Side-chain choices in a minibinder for Maritalea 8-oxo-dGTP diphosphatase

The target is 8-oxo-dGTP diphosphatase from Maritalea, a type of enzyme that breaks down oxidized guanine nucleotides. The site is a largely nonpolar stretch of strands bordered by loops and helical segments, and the binder is a 63-residue protein with three helices. All structures and outcomes here are computed rather than measured.

Target sequence: MSNSVNVVSAALFDGDNVLLVQRKHPPFQHYWSLPGGHMQPDESAKDAIQREILEETGLSVSQFHEVQQHASAGYTLQVFVAHADIAKAQALDDAAAVQIASLHDVPDLTYTPDLWTIIRAAHQRLTEL

Starting binder: MSPEEIARRMMEIIERREEEERRRGDNSRRARREFIKSLISDLARLFGLSPEEVRTLLFLYLL

The binder's third helix lies along the target's strands and its His70 to Leu77 segment. The first two helices meet the target's Pro27 and Phe28, and the second also reaches the stretch from Asp108 to Pro113. Every substitution is in the binder, and each trial is built on and compared with the current lead, initially the starting design.

Trial 1 makes Ile36→Thr and Arg55→Ile. Ile36 rests against the target's Phe28 and Pro113, and Arg55 against its Asp114. The modelled interface deteriorates sharply, and the binder cannot be placed reliably. Losing nonpolar surface or a positive charge beside the aspartate could each be responsible.

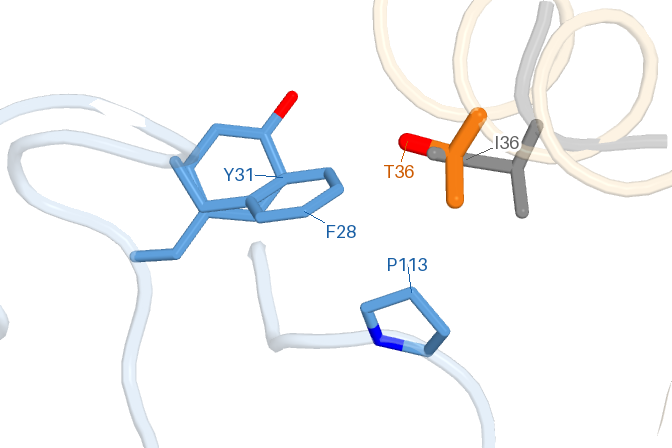
Ile36→Thr near target Phe28, Tyr31 and Pro113, with the old side chain gray, the new one orange and target residues blue. Throughout, dashed lines are the polar contacts of just the one model drawn; some don't hold up in repeat predictions, and the text doesn't count them.

Trial 2 pairs Arg55→Glu with Leu58→Met, replacing residues that touch target Asp114 and Pro113, respectively. The variant comes out far behind in the prediction. There is no dependable pose to inspect, though repulsion between glutamate and aspartate is plausible, as is a poorer fit for methionine.

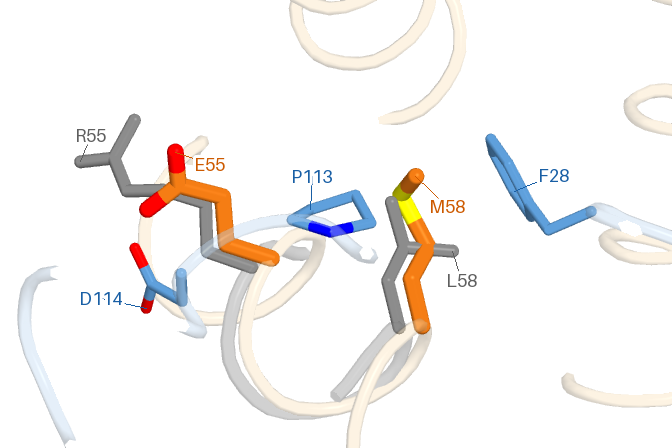
Leu58→Met and Arg55→Glu laid onto the earlier design's pose, with target Phe28, Pro113 and Asp114.

Trial 3 tries Arg32→Tyr and Leu57→Ala. Arg32 lies against target Tyr31 and hydrogen bonds to Thr110, while Leu57 covers target Ser72 and Ala73. The modelled interaction gets much weaker. The new tyrosine keeps target Tyr31 and bonds to the Tyr111 backbone, but alanine only grazes Ser72, and binder Arg29 loses its salt bridge to target Asp108. Lost leucine packing is a reasonable suspect, although neither substitution is isolated.

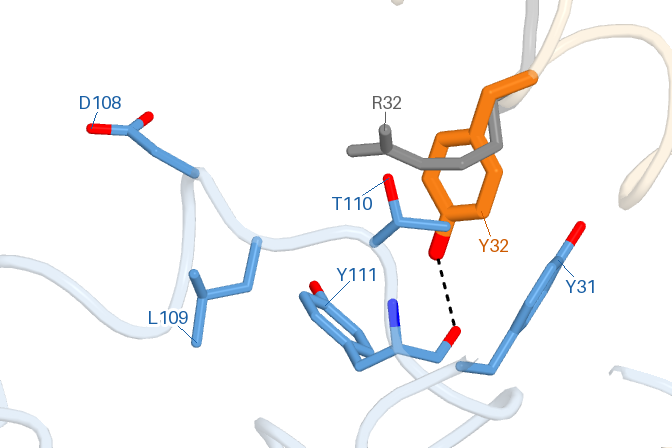
Arg32→Tyr with target Tyr31 and Asp108 through Tyr111.

Trial 4 introduces Phe59→Arg and Tyr61→Trp. Phe59 sits among the target's Leu77, Leu115 and Ile118, and Tyr61 meets its Tyr75. This design scores far below the current lead. Arginine forms a hydrogen bond to target His70 and a salt bridge to Asp114 but leaves both leucines, while tryptophan hardly reaches Tyr75. The new polar contacts apparently cannot repay the packing lost at the two positions.

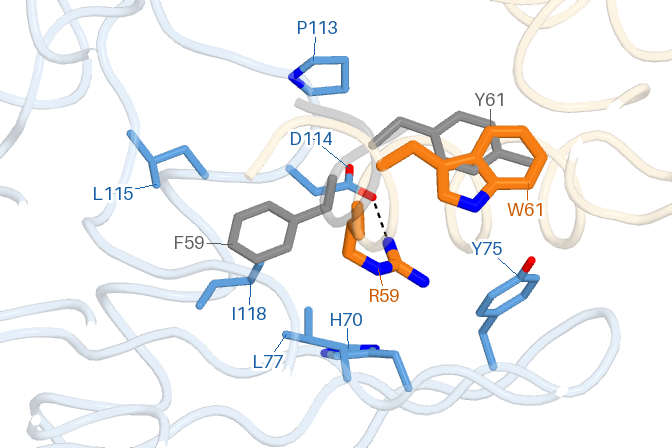
Phe59→Arg and Tyr61→Trp among target residues including His70, Tyr75, Leu77, Asp114 and Ile118.

Trial 5 combines Glu4→Gln and Leu58→Gly. Glu4 just brushes target Tyr75, whereas Leu58 leans on target Pro113. The modelled interface deteriorates badly, leaving no trustworthy placement. Glycine seems the likelier cause, since it removes a nonpolar side chain and tends to destabilize helices.

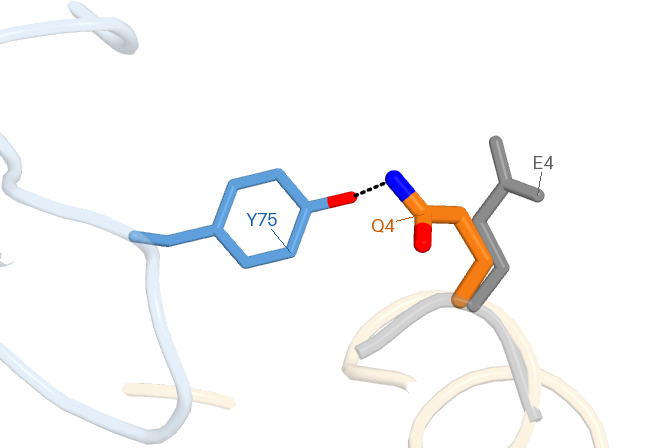
Glu4→Gln beside target Tyr75.

In trial 6, Glu15→Gln and Leu58→Arg replace residues lying against the target's Pro27 and Pro113, respectively. The result scores far below the current lead, again with an uncertain pose. Three different replacements of Leu58 have now accompanied large losses, which suggests leucine suits this spot, though each came with a second substitution.

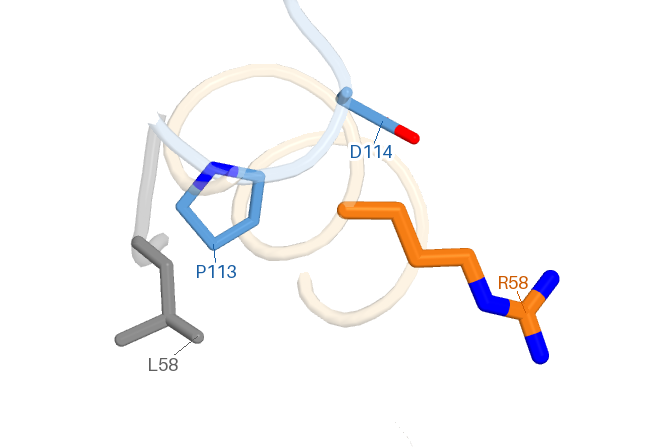
Leu58→Arg laid onto the earlier design's pose, beside target Pro113 and Asp114.

Trial 7 makes Ile36→Met and Leu57→Met. The isoleucine touches target Phe28 and Pro113, and the leucine target Ser72 and Ala73. The modelled interaction gets weaker. Both methionines keep those partners, and Met57 adds target Tyr75, so the contacts do not explain the decline. Ordering two more flexible side chains may carry a cost.

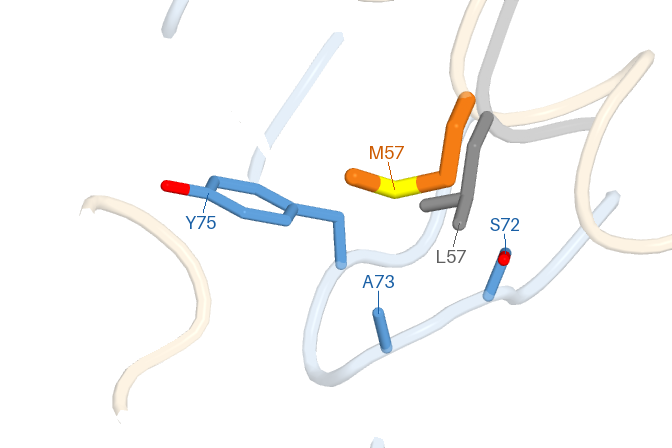
Leu57→Met with target Ser72, Ala73 and Tyr75.

Trial 8 tests Arg29→Gln and Thr56→Leu. Arg29 makes the salt bridge to target Asp108, and Thr56 sits against target His70 and Ser72. The modelled interface improves, and this becomes the current lead. Gln29 retains only a glancing contact with Asp108, Leu56 covers target His70 and Ala71, and binder Phe59 gains target Ser9. Leucine's larger nonpolar surface and preference for helices may help, but the credit cannot be divided. The salt bridge appears dispensable in this combination.

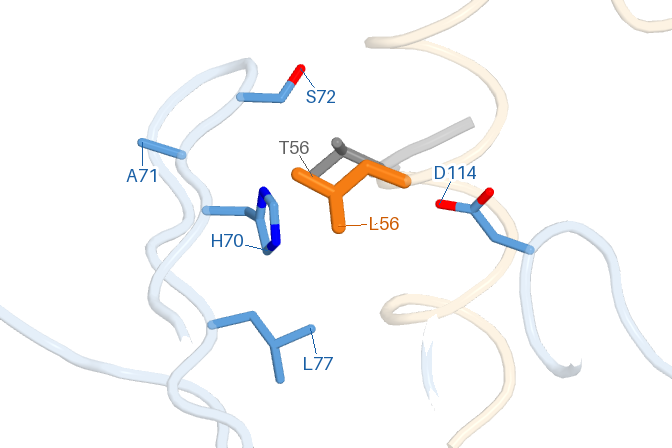
Thr56→Leu with target His70, Ala71, Ser72, Leu77 and Asp114.

Trial 9 applies Pro3→Glu and Phe59→Ala. Pro3 rests on the target's turn from Ala73 to Tyr75, and Phe59 now contacts target Ser9, Leu34, Leu77, Leu115 and Ile118. The prediction puts the variant far behind. Glu3 keeps only Tyr75, alanine scarcely reaches Leu77, and binder Leu57 and Leu58 lose their packing too. Emptying the hydrophobic pocket may unsettle the third helix, with Glu3 possibly adding to the loss.

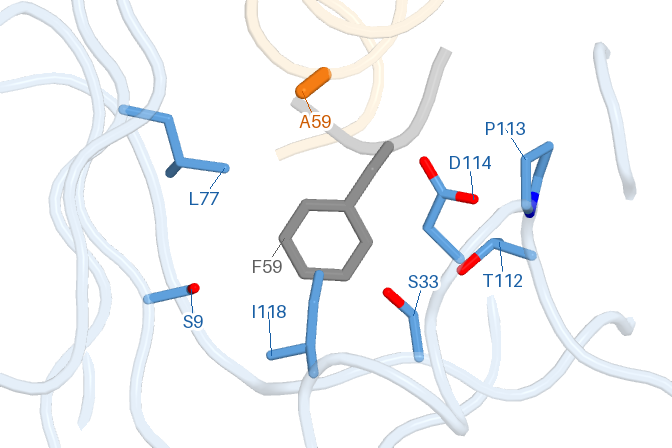
Phe59→Ala among target residues including Ser9, Leu77 and Ile118.

Trial 10 brings Glu52→Ser and Leu60→Ile. Glu52 has no lasting contact with the target, while Leu60 touches its Val7 and Tyr75. The modelled interaction gets stronger, and both substitutions pass into the current lead. Ile60 keeps those partners and adds target Leu77, Ser52 lightly brushes target Asp114, and binder Leu39 and Arg55 pick up target Phe28 and Pro113, respectively. Isoleucine's branching may fit the strands better, and removing a negative charge near Asp114 could also contribute.

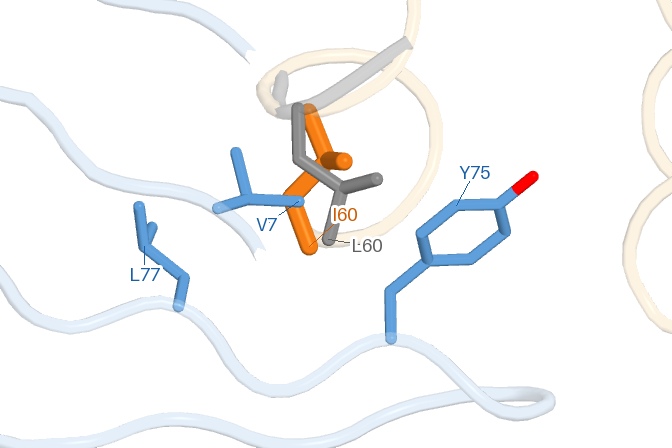
Leu60→Ile with target Val7, Tyr75 and Leu77.

Trial 11 joins Pro3→Glu to Gln29→Pro. Pro3 covers target Ala73, Gly74 and Tyr75, and Gln29 is only marginally in touch with target Asp108. The modelled interface deteriorates greatly. Glu3 loses Tyr75, and Pro29 makes no consistent contact. Despite some new packing elsewhere, binder Met11 leaves target Pro27 and binder Glu53 loses its backbone hydrogen bond to target Ser72. Glutamate may fit the turn less well than a compact proline ring.

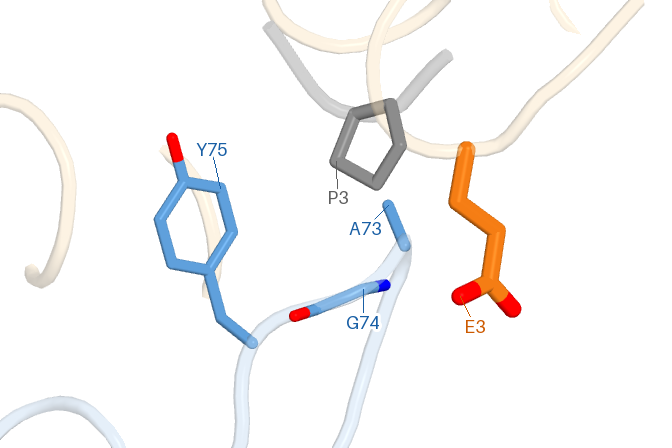
Pro3→Glu with target Ala73, Gly74 and Tyr75.

Trial 12 uses Pro3→Glu with Arg32→Leu, changing the proline on that same turn and the arginine against target Tyr31 and Thr110. It scores below the current lead. Glu3 gives up target Ala73, Leu32 keeps only Thr110, and the hydrogen bond to target Ser72 disappears again. Incomplete coverage of the turn is a recurring feature of Glu3 and a possible cause.

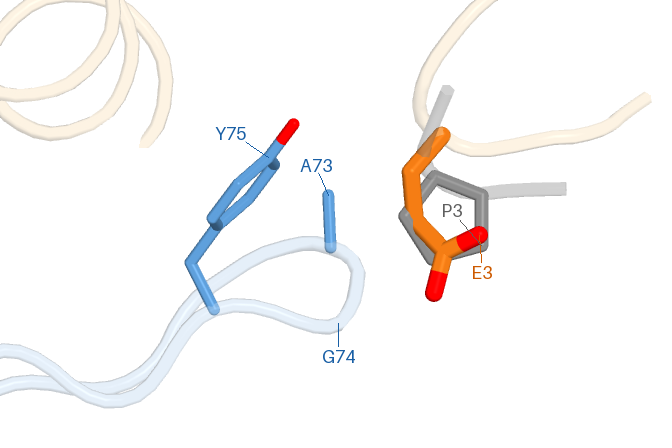
Pro3→Glu beside the target's turn of Ala73, Gly74 and Tyr75.

Trial 13 makes Ile14→Ala and Leu57→Met. Ile14 spans target Pro27 and Phe28, and Leu57 target Ser72 and Ala73. This pair comes out behind in the prediction. Alanine reaches only Pro27 and methionine only Ala73, while binder Leu39 also leaves Phe28. Reduced cover for that aromatic ring may matter, but Met57 was also part of an earlier loss.

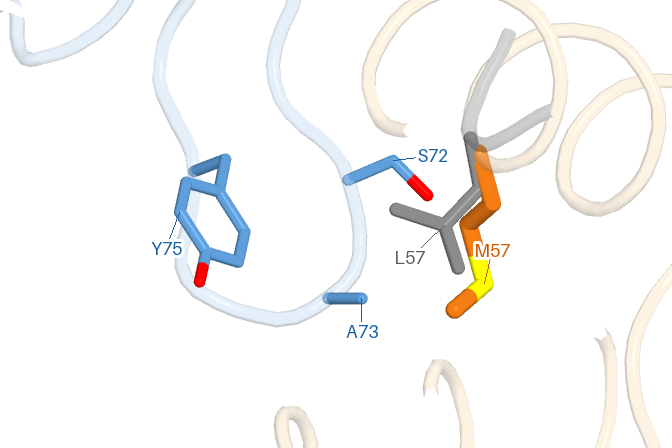
Leu57→Met beside target Ser72, Ala73 and Tyr75.

Trial 14 combines Ile14→Val, at the contact with target Pro27 and Phe28, and Arg32→Leu, at the contact with target Tyr31 and Thr110. It scores about level with the current lead, which stays in place. Valine keeps both partners, and leucine keeps Tyr31. The contact from binder Leu39 to Phe28 and the hydrogen bond to target Ser72 both vanish, so neither looks essential. Tolerance of Leu32 here points toward Glu3 as the problem in trial 12.

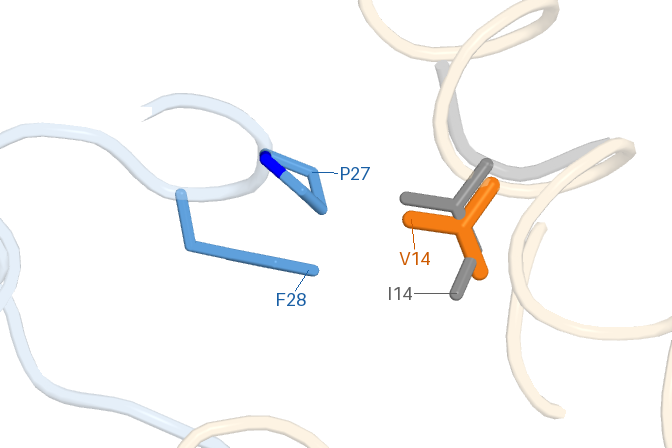
Ile14→Val with target Pro27 and Phe28.

Trial 15 pairs Ile14→Val with Gln29→Pro, replacing the isoleucine on target Pro27 and Phe28 and the glutamine that skims target Asp108. The modelled interaction is essentially unchanged, and neither substitution is carried forward. Valine again holds both contacts, while Pro29 has no stable partner. Position 29 seems to contribute little, which makes Glu3 the likelier cause in trial 11 as well.

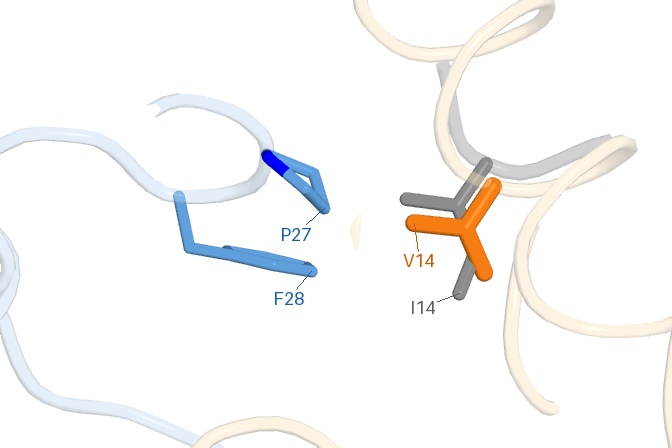
Ile14→Val beside the target's loop residues Pro27 and Phe28.

Trial 16 tries Pro3→Glu and Glu53→Arg. Pro3 lies over the target's turn from Ala73 to Tyr75, and the backbone of Glu53 bonds to target Ser72. The modelled interaction weakens. Glu3 hydrogen bonds to Ser72 and the Ala73 backbone, and Arg53 to the backbone of target Ala71. However, Glu3 misses Gly74 and Tyr75, and binder Ile14, Leu56 and Leu57 all lose some packing. The new bonds and contacts gained elsewhere seem not to compensate.

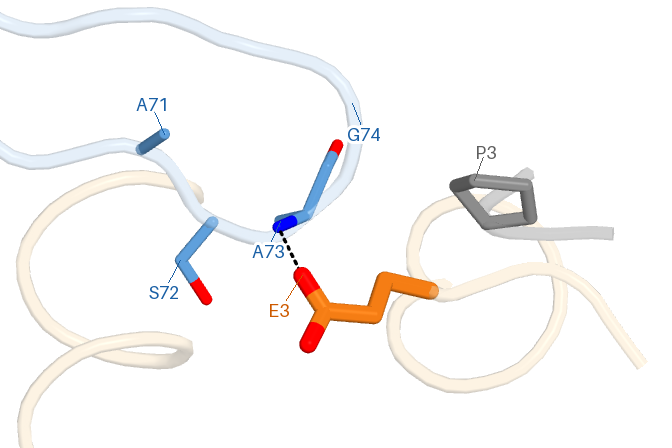
Pro3→Glu with the old binder laid onto the new pose, showing target Ala71 through Gly74.

Trial 17 makes Arg32→Leu and Ile60→Glu. Arg32 touches target Tyr31 and Thr110, and Ile60 nestles among target Val7, Tyr75 and Leu77. The variant scores far below the current lead. Leu32 preserves both contacts, but Glu60 keeps only Leu77, and binder Phe59 loses target Ser9. Since Leu32 was tolerated in trial 14, the likely cause is placing a charge against a hydrophobic patch.

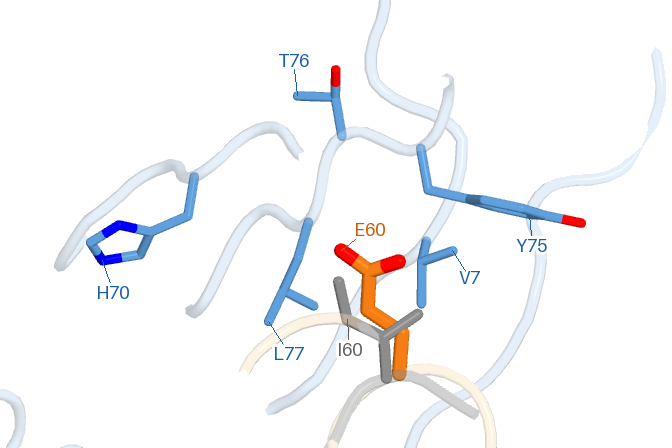
Ile60→Glu with target Val7, His70, Tyr75, Thr76 and Leu77.

The best design overall comes from trial 10 and carries Arg29→Gln, Glu52→Ser, Thr56→Leu and Leu60→Ile. It comes out far ahead of the start in the prediction, and its interface is modelled with confidence.

Final binder: MSPEEIARRMMEIIERREEEERRRGDNSQRARREFIKSLISDLARLFGLSPSEVRLLLFIYLL

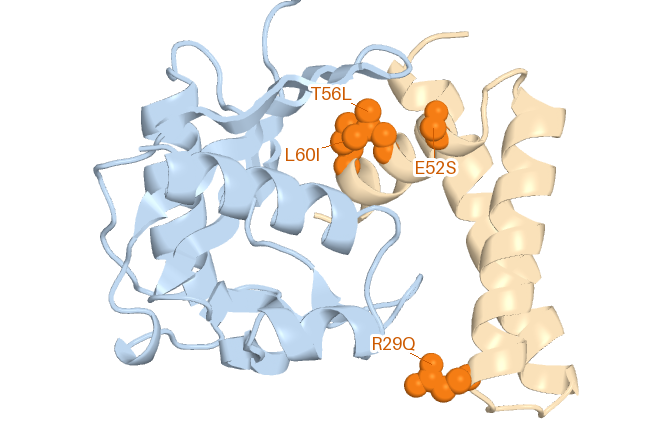
The whole final complex, with the target pale blue, the binder pale orange and side chains that differ from the start as orange spheres.

Against this target, the predictions favor a closely fitted nonpolar face on the binder's third helix. That means Phe59 in the pocket lined by target Leu34, Leu77, Leu115 and Ile118, Ile60 against target Val7, Tyr75 and Leu77, and leucines at 56, 57 and 58 covering target His70 through Ala73 and Pro113. Because substitutions came in pairs, these individual preferences are inferences. Binder Arg55, which forms a salt bridge with target Asp114 in the final model, and Tyr61 also look worth keeping. Binder Leu62 and Leu63 make contacts but are untested.

Around that core, the predictions favor binder Pro3 on the target's turn and branched nonpolar side chains beside target Phe28, with isoleucine or valine at binder position 14 and isoleucine at 36. Binder positions 29 and 32 appear not to need their original charges. The models disfavor glutamate at 3, charged residues at 58, 59 or 60, much smaller side chains in the core, and trading close nonpolar packing for extra hydrogen bonds.